User: The target is an HTH domain-containing protein from Candidatus Bathyarchaeota archaeon.

Target sequence: MYILRLSDLEKYILRTLSSSDKPLTCIEIARKLGIDGRKIAGKLRALKRLNYVIESDKKYSITHRGRDALLDL

Starting nanobody, numbered sequentially: QVQLVESGGGLVQVGGSLRLSCVVSGSIPSLGVMGWYRQAPGKRREMVADILGDGSTFYAGSVKGRFTISRDNAKKTSYLQMNNVKPEDTGVYYCRLFSDDDYWGQGTQVTVSS

Modelled complex:
């Protein structure tokens, strides 16, 4: 049984996506956070593997599971 | 090299208001996420509010509607406006700068008197 622990950066990425009306690119997420896009890209891959985000046409959106992870269920 | 200095803490009456400030000194390429956290005696440090680089804000449920975080990037400063304070708001308030590195201030005491 995994004990899932999101880093602070992963949480900030999910918060950014959860408050957005539209899917966002890695660059748009980085700009909104004011953080290096290379750090964002690595975390997006991790979040996608967990099915907390989905990617389509280089844009990311939060999933239902991602929203639940923010609530610390 | 980078330092965060909180100010504005002190004694405030229940229902009153207080404004905290955090000034970032030193050279930093990007301000990133600015935030406020608090810790009461015997409790874990908890998030109070975060403000992202684009100005988007997030609040703990216990302070939503009463506290407002804001930032002035030209002054490298974040603010926490605390309105309608309650006894449970008593604690040490820390500002945070989460950027390429994670920076914390030394904390400022807020005490809500009944």
């Amino acid at each position: 049984m995994y004990i899932l622990r999101l880093s602070d950066l992963e949480k900030y990425i999910l918060r950014t996506l959860s408050s957005s009306d539209k899917p966002l690119t890695c660059i748009e997420i980085a700009r909104k956070l004011g953080i290096d896009g290379r750090k964002i890209a690595g975390k997006l891959r991790a979040l996608k593997r967990l099915n907390y985000v989905i990617e389509s046409d280089k844009k990311y959106s939060i999933t239902h599971r991602g929203r639940d992870a923010l609530l610390d269920l | 090299q980078v330092q965060l200095v909180e100010s504005g803490g002190g004694l405030v009456q229940v229902g009153g208001s207080l404004r905290l400030s955090c000034v970032v000194s030193g050279s930093i390429p990007s301000l990133g996420v600015m935030g406020w956290y608090r810790q009461a005696p015997g409790k874990r440090r908890e998030m109070v509010a975060d403000i992202l680089g684009d100005g988007s804000t997030f609040y703990a449920g216990s302070v939503k509607g009463r506290f407002t975080i804001s930032r002035d990037n030209a002054k490298k400063t974040s603010y926490l406006q605390m309105n309608n304070v309650k006894p449970e708001d008593t604690g040490v308030y820390y500002c945070r700068l989460f950027s390429d590195d994670d920076y914390w201030g030394q904390g400022t005491q807020v005490t809500v008197s009944s």

Advisor: All structures and binding outcomes here are computer predictions, not measurements.

User: The binder's Asp50 hydrogen-bonds to target Tyr12 and forms a salt bridge with Arg15. Could Asp50Gly give a tighter hold?

Advisor: No, a looser hold is predicted. Glycine makes no lasting contact, and although binder Tyr37 gains a hydrogen bond to target Tyr12, this apparently cannot make up for the lost charge pairing.

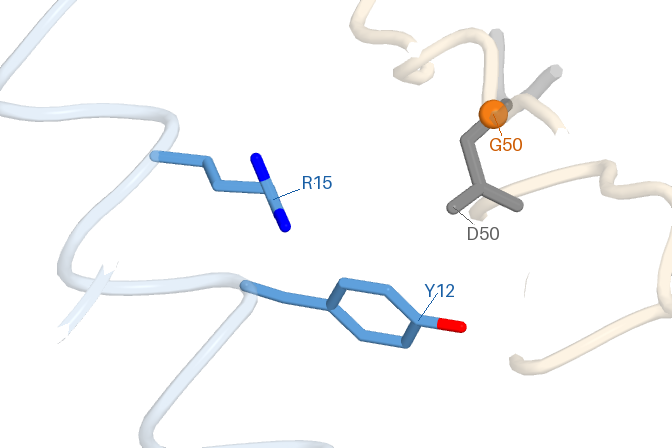
Asp50Gly beside target Tyr12 and Arg15, with the old side chain gray, the new orange and target residues blue. In every panel, a dashed line is a polar contact in that particular model; only those that persist from model to model count as bonds in the text.

User: Binder Ser30 hydrogen-bonds to the target's Gly34 backbone, Leu52 touches its Leu33, and Arg96 pairs with its Asp8. Is Ser30Asn/Leu52Phe/Arg96Lys a help, a hindrance or neither?

Advisor: A predicted hindrance. Asn30 only grazes Gly34, Phe52 spreads to target Arg15 and Thr16, and Lys96 keeps the salt bridge. Lys96 also bonds to target Tyr12, while binder Asp50 stops doing so. No single replacement can be blamed.

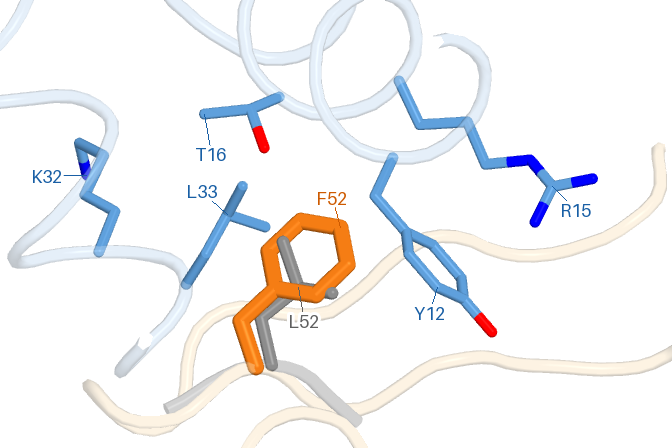
Leu52Phe near target Tyr12, Arg15, Thr16 and Leu33.

User: Should Leu52Phe alone, changing that contact with target Leu33, be avoided?

Advisor: In this design, yes: predicted binding drops. The ring again adds target Arg15 and Thr16, but binder Asp54 loses its backbone hydrogen bond to target Lys32. The extra bulk may displace the loop.

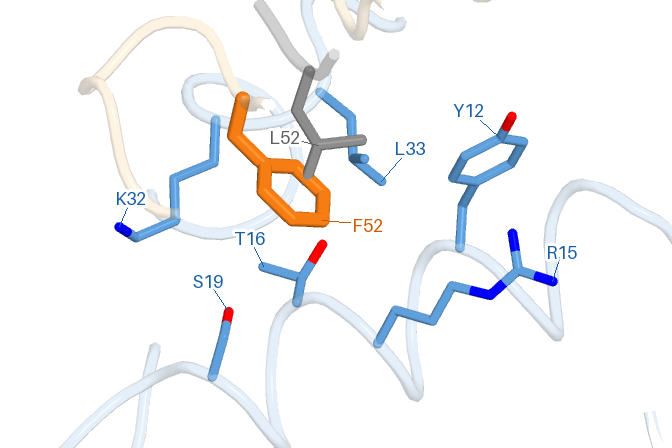
Leu52Phe among target Arg15, Thr16, Lys32 and Leu33.

User: True or false: Ser30Gly, removing the hydroxyl that bonds to target Gly34, would cost some binding.

Advisor: False; predicted binding is about the same. Glycine has no stable contact, suggesting that bond contributes little. The starting nanobody remains the best design so far.

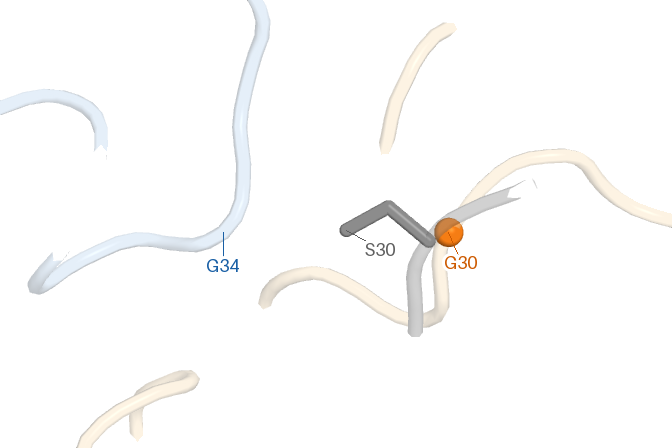
Ser30Gly beside target Gly34.

User: Binder Phe98 nestles against target Asp8, Leu9, Tyr12 and Ile35. Could Phe98Met tighten the hold?

Advisor: No, the modelled hold loosens. Methionine reaches the same residues, so the contacts alone don't explain it. A rigid aromatic ring may fill this largely hydrophobic patch better than a flexible chain.

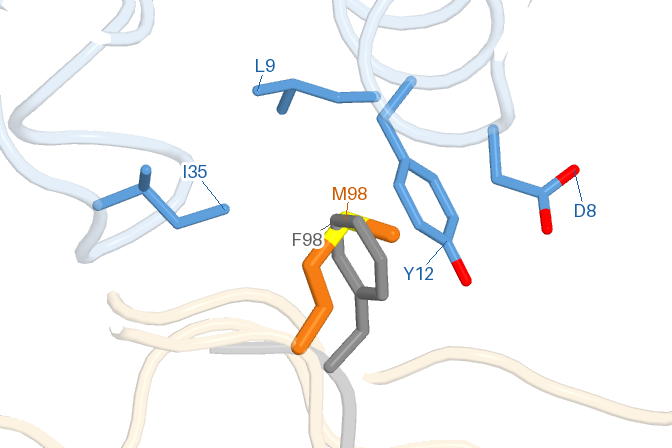
Phe98Met with target Asp8, Leu9, Tyr12 and Ile35.

User: What is your verdict on Arg96Asn, at the binder's salt bridge to target Asp8?

Advisor: A major hindrance in the prediction, leaving no reliable bound arrangement. Short, neutral asparagine probably cannot replace a long, positive partner for Asp8.

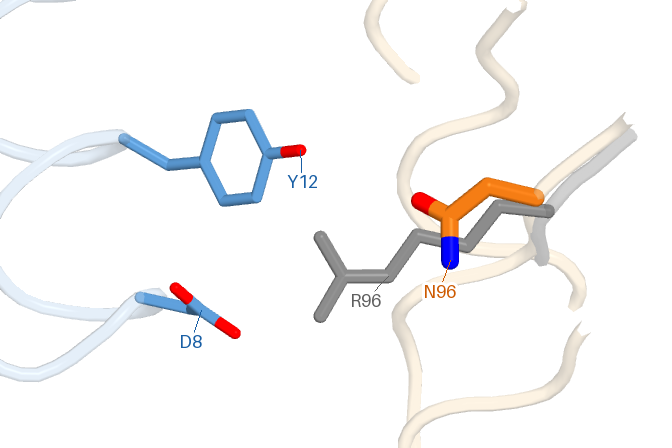
Arg96Asn near target Asp8 and Tyr12.

User: Binder Gly53 shares a backbone hydrogen bond with target Lys32. Should Gly53Asn be avoided?

Advisor: No, it boosts predicted binding and is carried forward. Asparagine keeps that bond, adds one to the target's Arg31 backbone and rests against its Leu33 and Gly34. This small polar side chain seems to secure the end of the target helix.

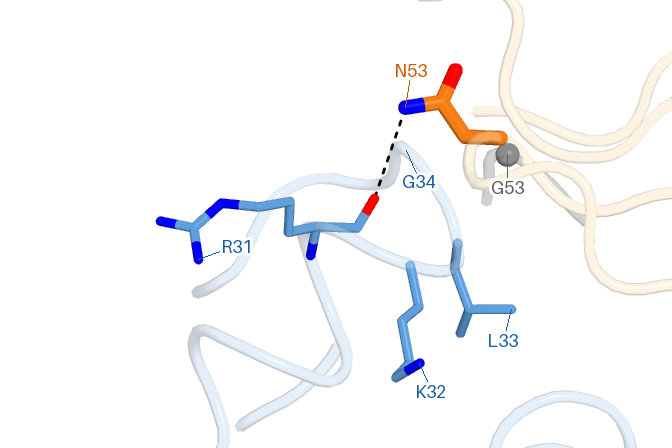
Gly53Asn alongside target Arg31, Lys32, Leu33 and Gly34.

User: Binder Ser30 bonds to the target's Gly34, Phe58 lies against its Arg15 and Ser19, and Ser99 brushes its Ile35. True or false: Ser30Asp/Phe58Ile/Ser99Ile would cost binding.

Advisor: True, predicted binding falls sharply. The isoleucines keep the old contacts, but Asp30 disengages, and binder Asn53 and Asp54 lose hydrogen bonds to the target backbone. That disruption may matter, though the replacements' effects cannot be separated.

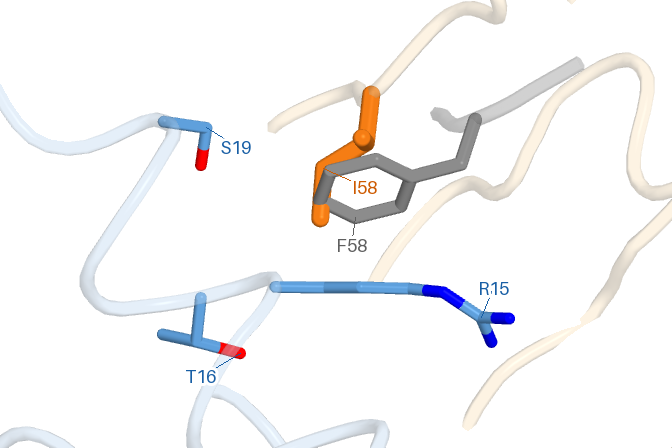
Phe58Ile beside target Arg15, Thr16 and Ser19.

User: Binder Leu52 touches target Leu33, Asp54 holds target Lys32 by backbone and charge, and Phe98 covers the hydrophobic patch. Could Leu52Phe/Asp54Pro/Phe98Gly give a tighter hold?

Advisor: No, a far looser one is expected, with no dependable placement. Proline removes a charge and a backbone hydrogen donor, while glycine removes the ring; any of the replacements could contribute.

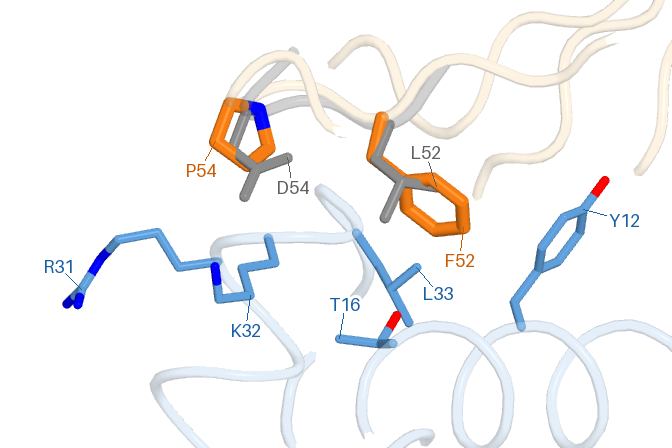
Leu52Phe and Asp54Pro, overlaid on the earlier design's pose, near target Tyr12, Lys32 and Leu33.

User: Does Phe98Glu, replacing the ring against target Asp8, Leu9, Tyr12 and Ile35, help or hinder?

Advisor: It greatly hinders predicted binding, and the binder's position becomes uncertain. A negative charge probably suits neither the hydrophobic residues nor Asp8.

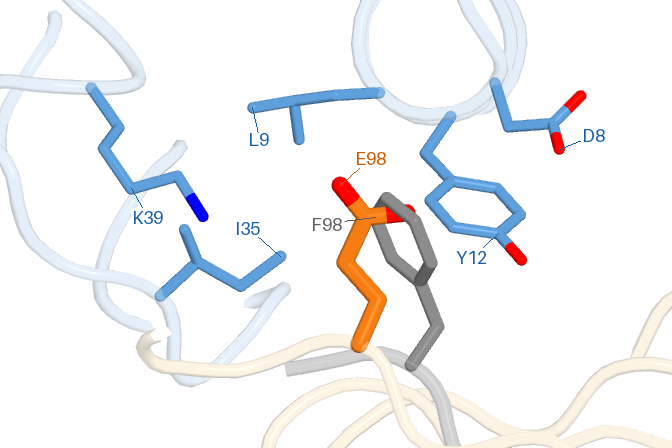
Phe98Glu with target Asp8, Leu9, Tyr12, Ile35 and Lys39.

User: Binder Gly32 lightly contacts target Leu33 and Gly34. Should Gly32Tyr be avoided?

Advisor: Yes, computed binding drops steeply. Tyrosine merely skims Leu33, while binder Ser30 and Asn53 lose their hydrogen bonds to the target backbone. There is probably too little room for a ring.

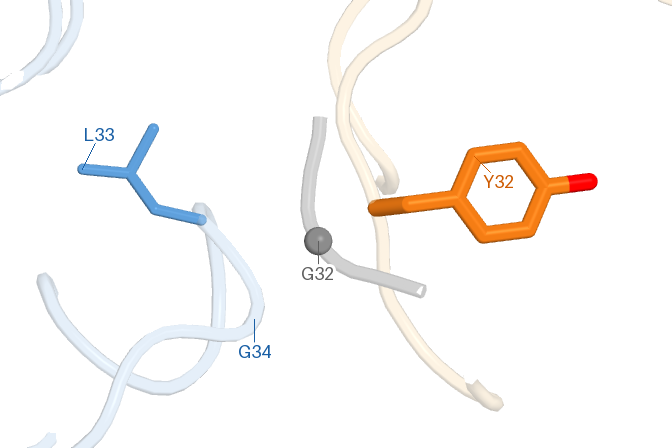
Gly32Tyr beside target Leu33 and Gly34.

User: True or false: Phe58Tyr, altering the ring against target Arg15 and Ser19, would cost binding.

Advisor: False; it gains predicted binding and joins Gly53Asn in the best design so far. Tyrosine keeps both contacts, while binder Asp50 settles against target Arg15 and loses its hydrogen bond to target Tyr12. The hydroxyl may suit these polar surroundings, but the contacts offer no clear explanation.

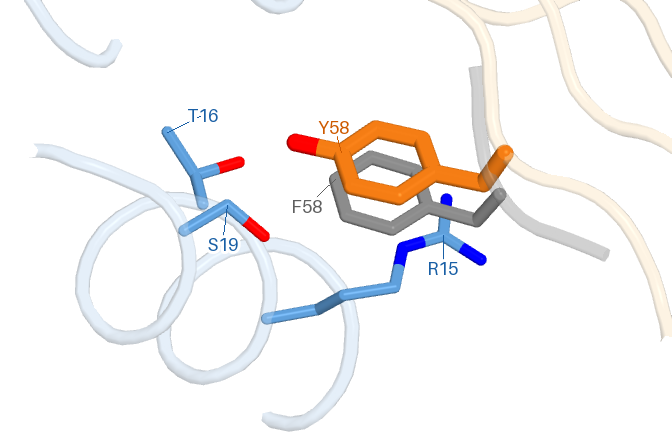
Phe58Tyr near target Arg15, Thr16 and Ser19.

User: Binder Leu52 still touches target Leu33. Could Leu52Phe tighten the hold in this background?

Advisor: No, the predicted hold is much looser. The ring meets target Arg15, Thr16, Lys32 and Leu33, but binder Ser30 and Asn53 lose interactions with target Gly34. Accommodating it may again shift its neighbors.

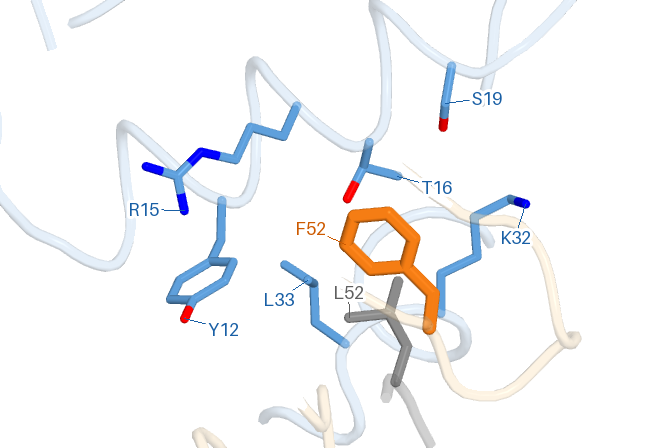
Leu52Phe with target Arg15, Thr16, Lys32 and Leu33.

User: Binder Ser30 bonds to target Gly34, Leu52 meets target Leu33, and the binder's Ser56 has no regular partner. What is your verdict on Ser30Tyr/Leu52Phe/Ser56Asn?

Advisor: A predicted help, and all are carried forward. Tyr30 lies along the target's Gly34, Ile35 and Asp36, Phe52 meets its Tyr12, Arg15 and Leu33, and Asn56 grazes its Ser19. The backbone of binder Ser99 also bonds to target Lys39. Phe52 now touches Tyr12 rather than Thr16, so its companions may let it sit differently, but no replacement earns the credit alone.

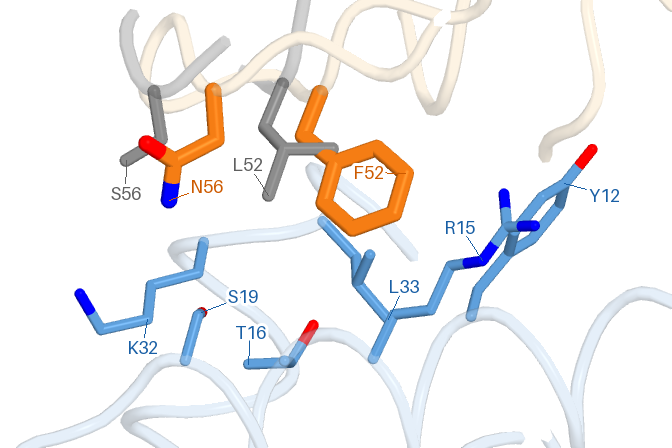
Leu52Phe and Ser56Asn near target Tyr12, Arg15, Ser19 and Leu33.

User: Binder Gly32 now shares a backbone hydrogen bond with target Gly34. Should Gly32Leu be avoided?

Advisor: Yes, expected binding plunges, and no trustworthy complex emerges. As with tyrosine, a bulky side chain probably blocks the backbones' close approach.

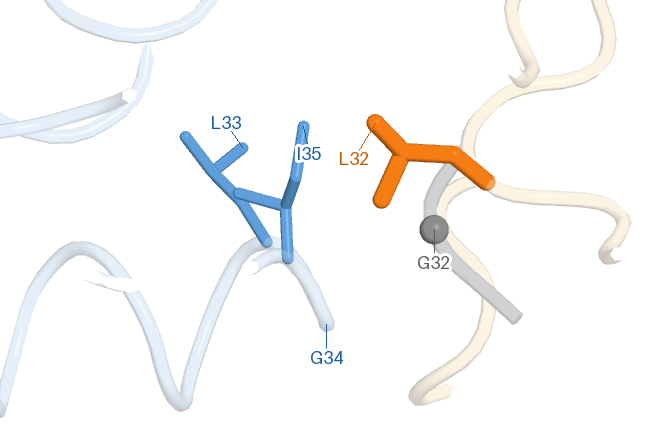
Gly32Leu beside target Leu33, Gly34 and Ile35.

User: Binder Tyr30 rests along target Gly34, Ile35 and Asp36. True or false: Tyr30Arg would cost binding.

Advisor: False; predicted binding stays similar, and Tyr30 is kept. Arginine covers the same residues and adds a salt bridge to Asp36, whose benefit may be offset by the cost of shedding water.

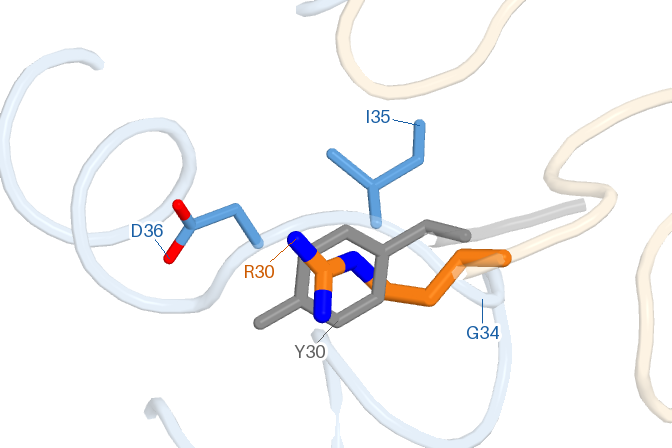
Tyr30Arg alongside target Gly34, Ile35 and Asp36.

User: Which design is best overall, and what does this target want?

Advisor: Ser30Tyr/Leu52Phe/Gly53Asn/Ser56Asn/Phe58Tyr, which has a confidently modelled interface and is predicted to bind far better than the start.

Its sequence: QVQLVESGGGLVQVGGSLRLSCVVSGSIPYLGVMGWYRQAPGKRREMVADIFNDGNTYYAGSVKGRFTISRDNAKKTSYLQMNNVKPEDTGVYYCRLFSDDDYWGQGTQVTVSS

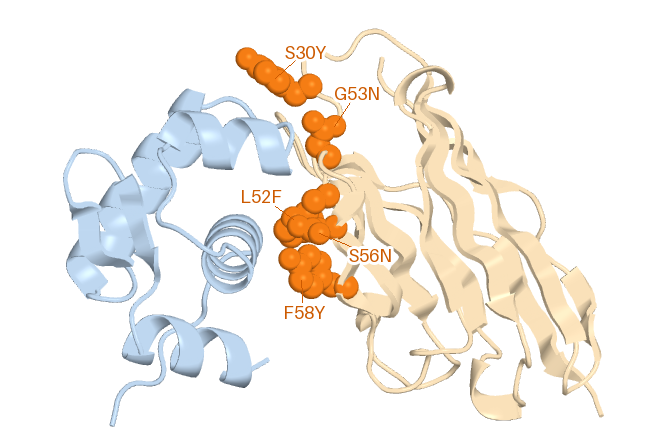
The final complex, with the target pale blue, the binder pale orange and side chains that differ from the start as orange spheres.

The predictions favor a binder with an aromatic ring at 98 against target Leu9, Tyr12 and Ile35, arginine at 96 facing target Asp8, and glycine at 32 beside target Gly34. They also favor aspartate over glycine at 50, asparagine at 53 to bond with the target backbone, and tyrosine at 58 against target Arg15. Binder Asp54 pairs with target Lys32, though it is never replaced alone, and position 30 accepts tyrosine or arginine along the target loop.

They disfavor bulk at binder position 32, loss of the positive charge at 96, and methionine or especially glutamate at 98. Phenylalanine at 52 depends on context: it lowers predicted binding alone, despite touching more of the target, and appears in an improved design only alongside Tyr30 and Asn56.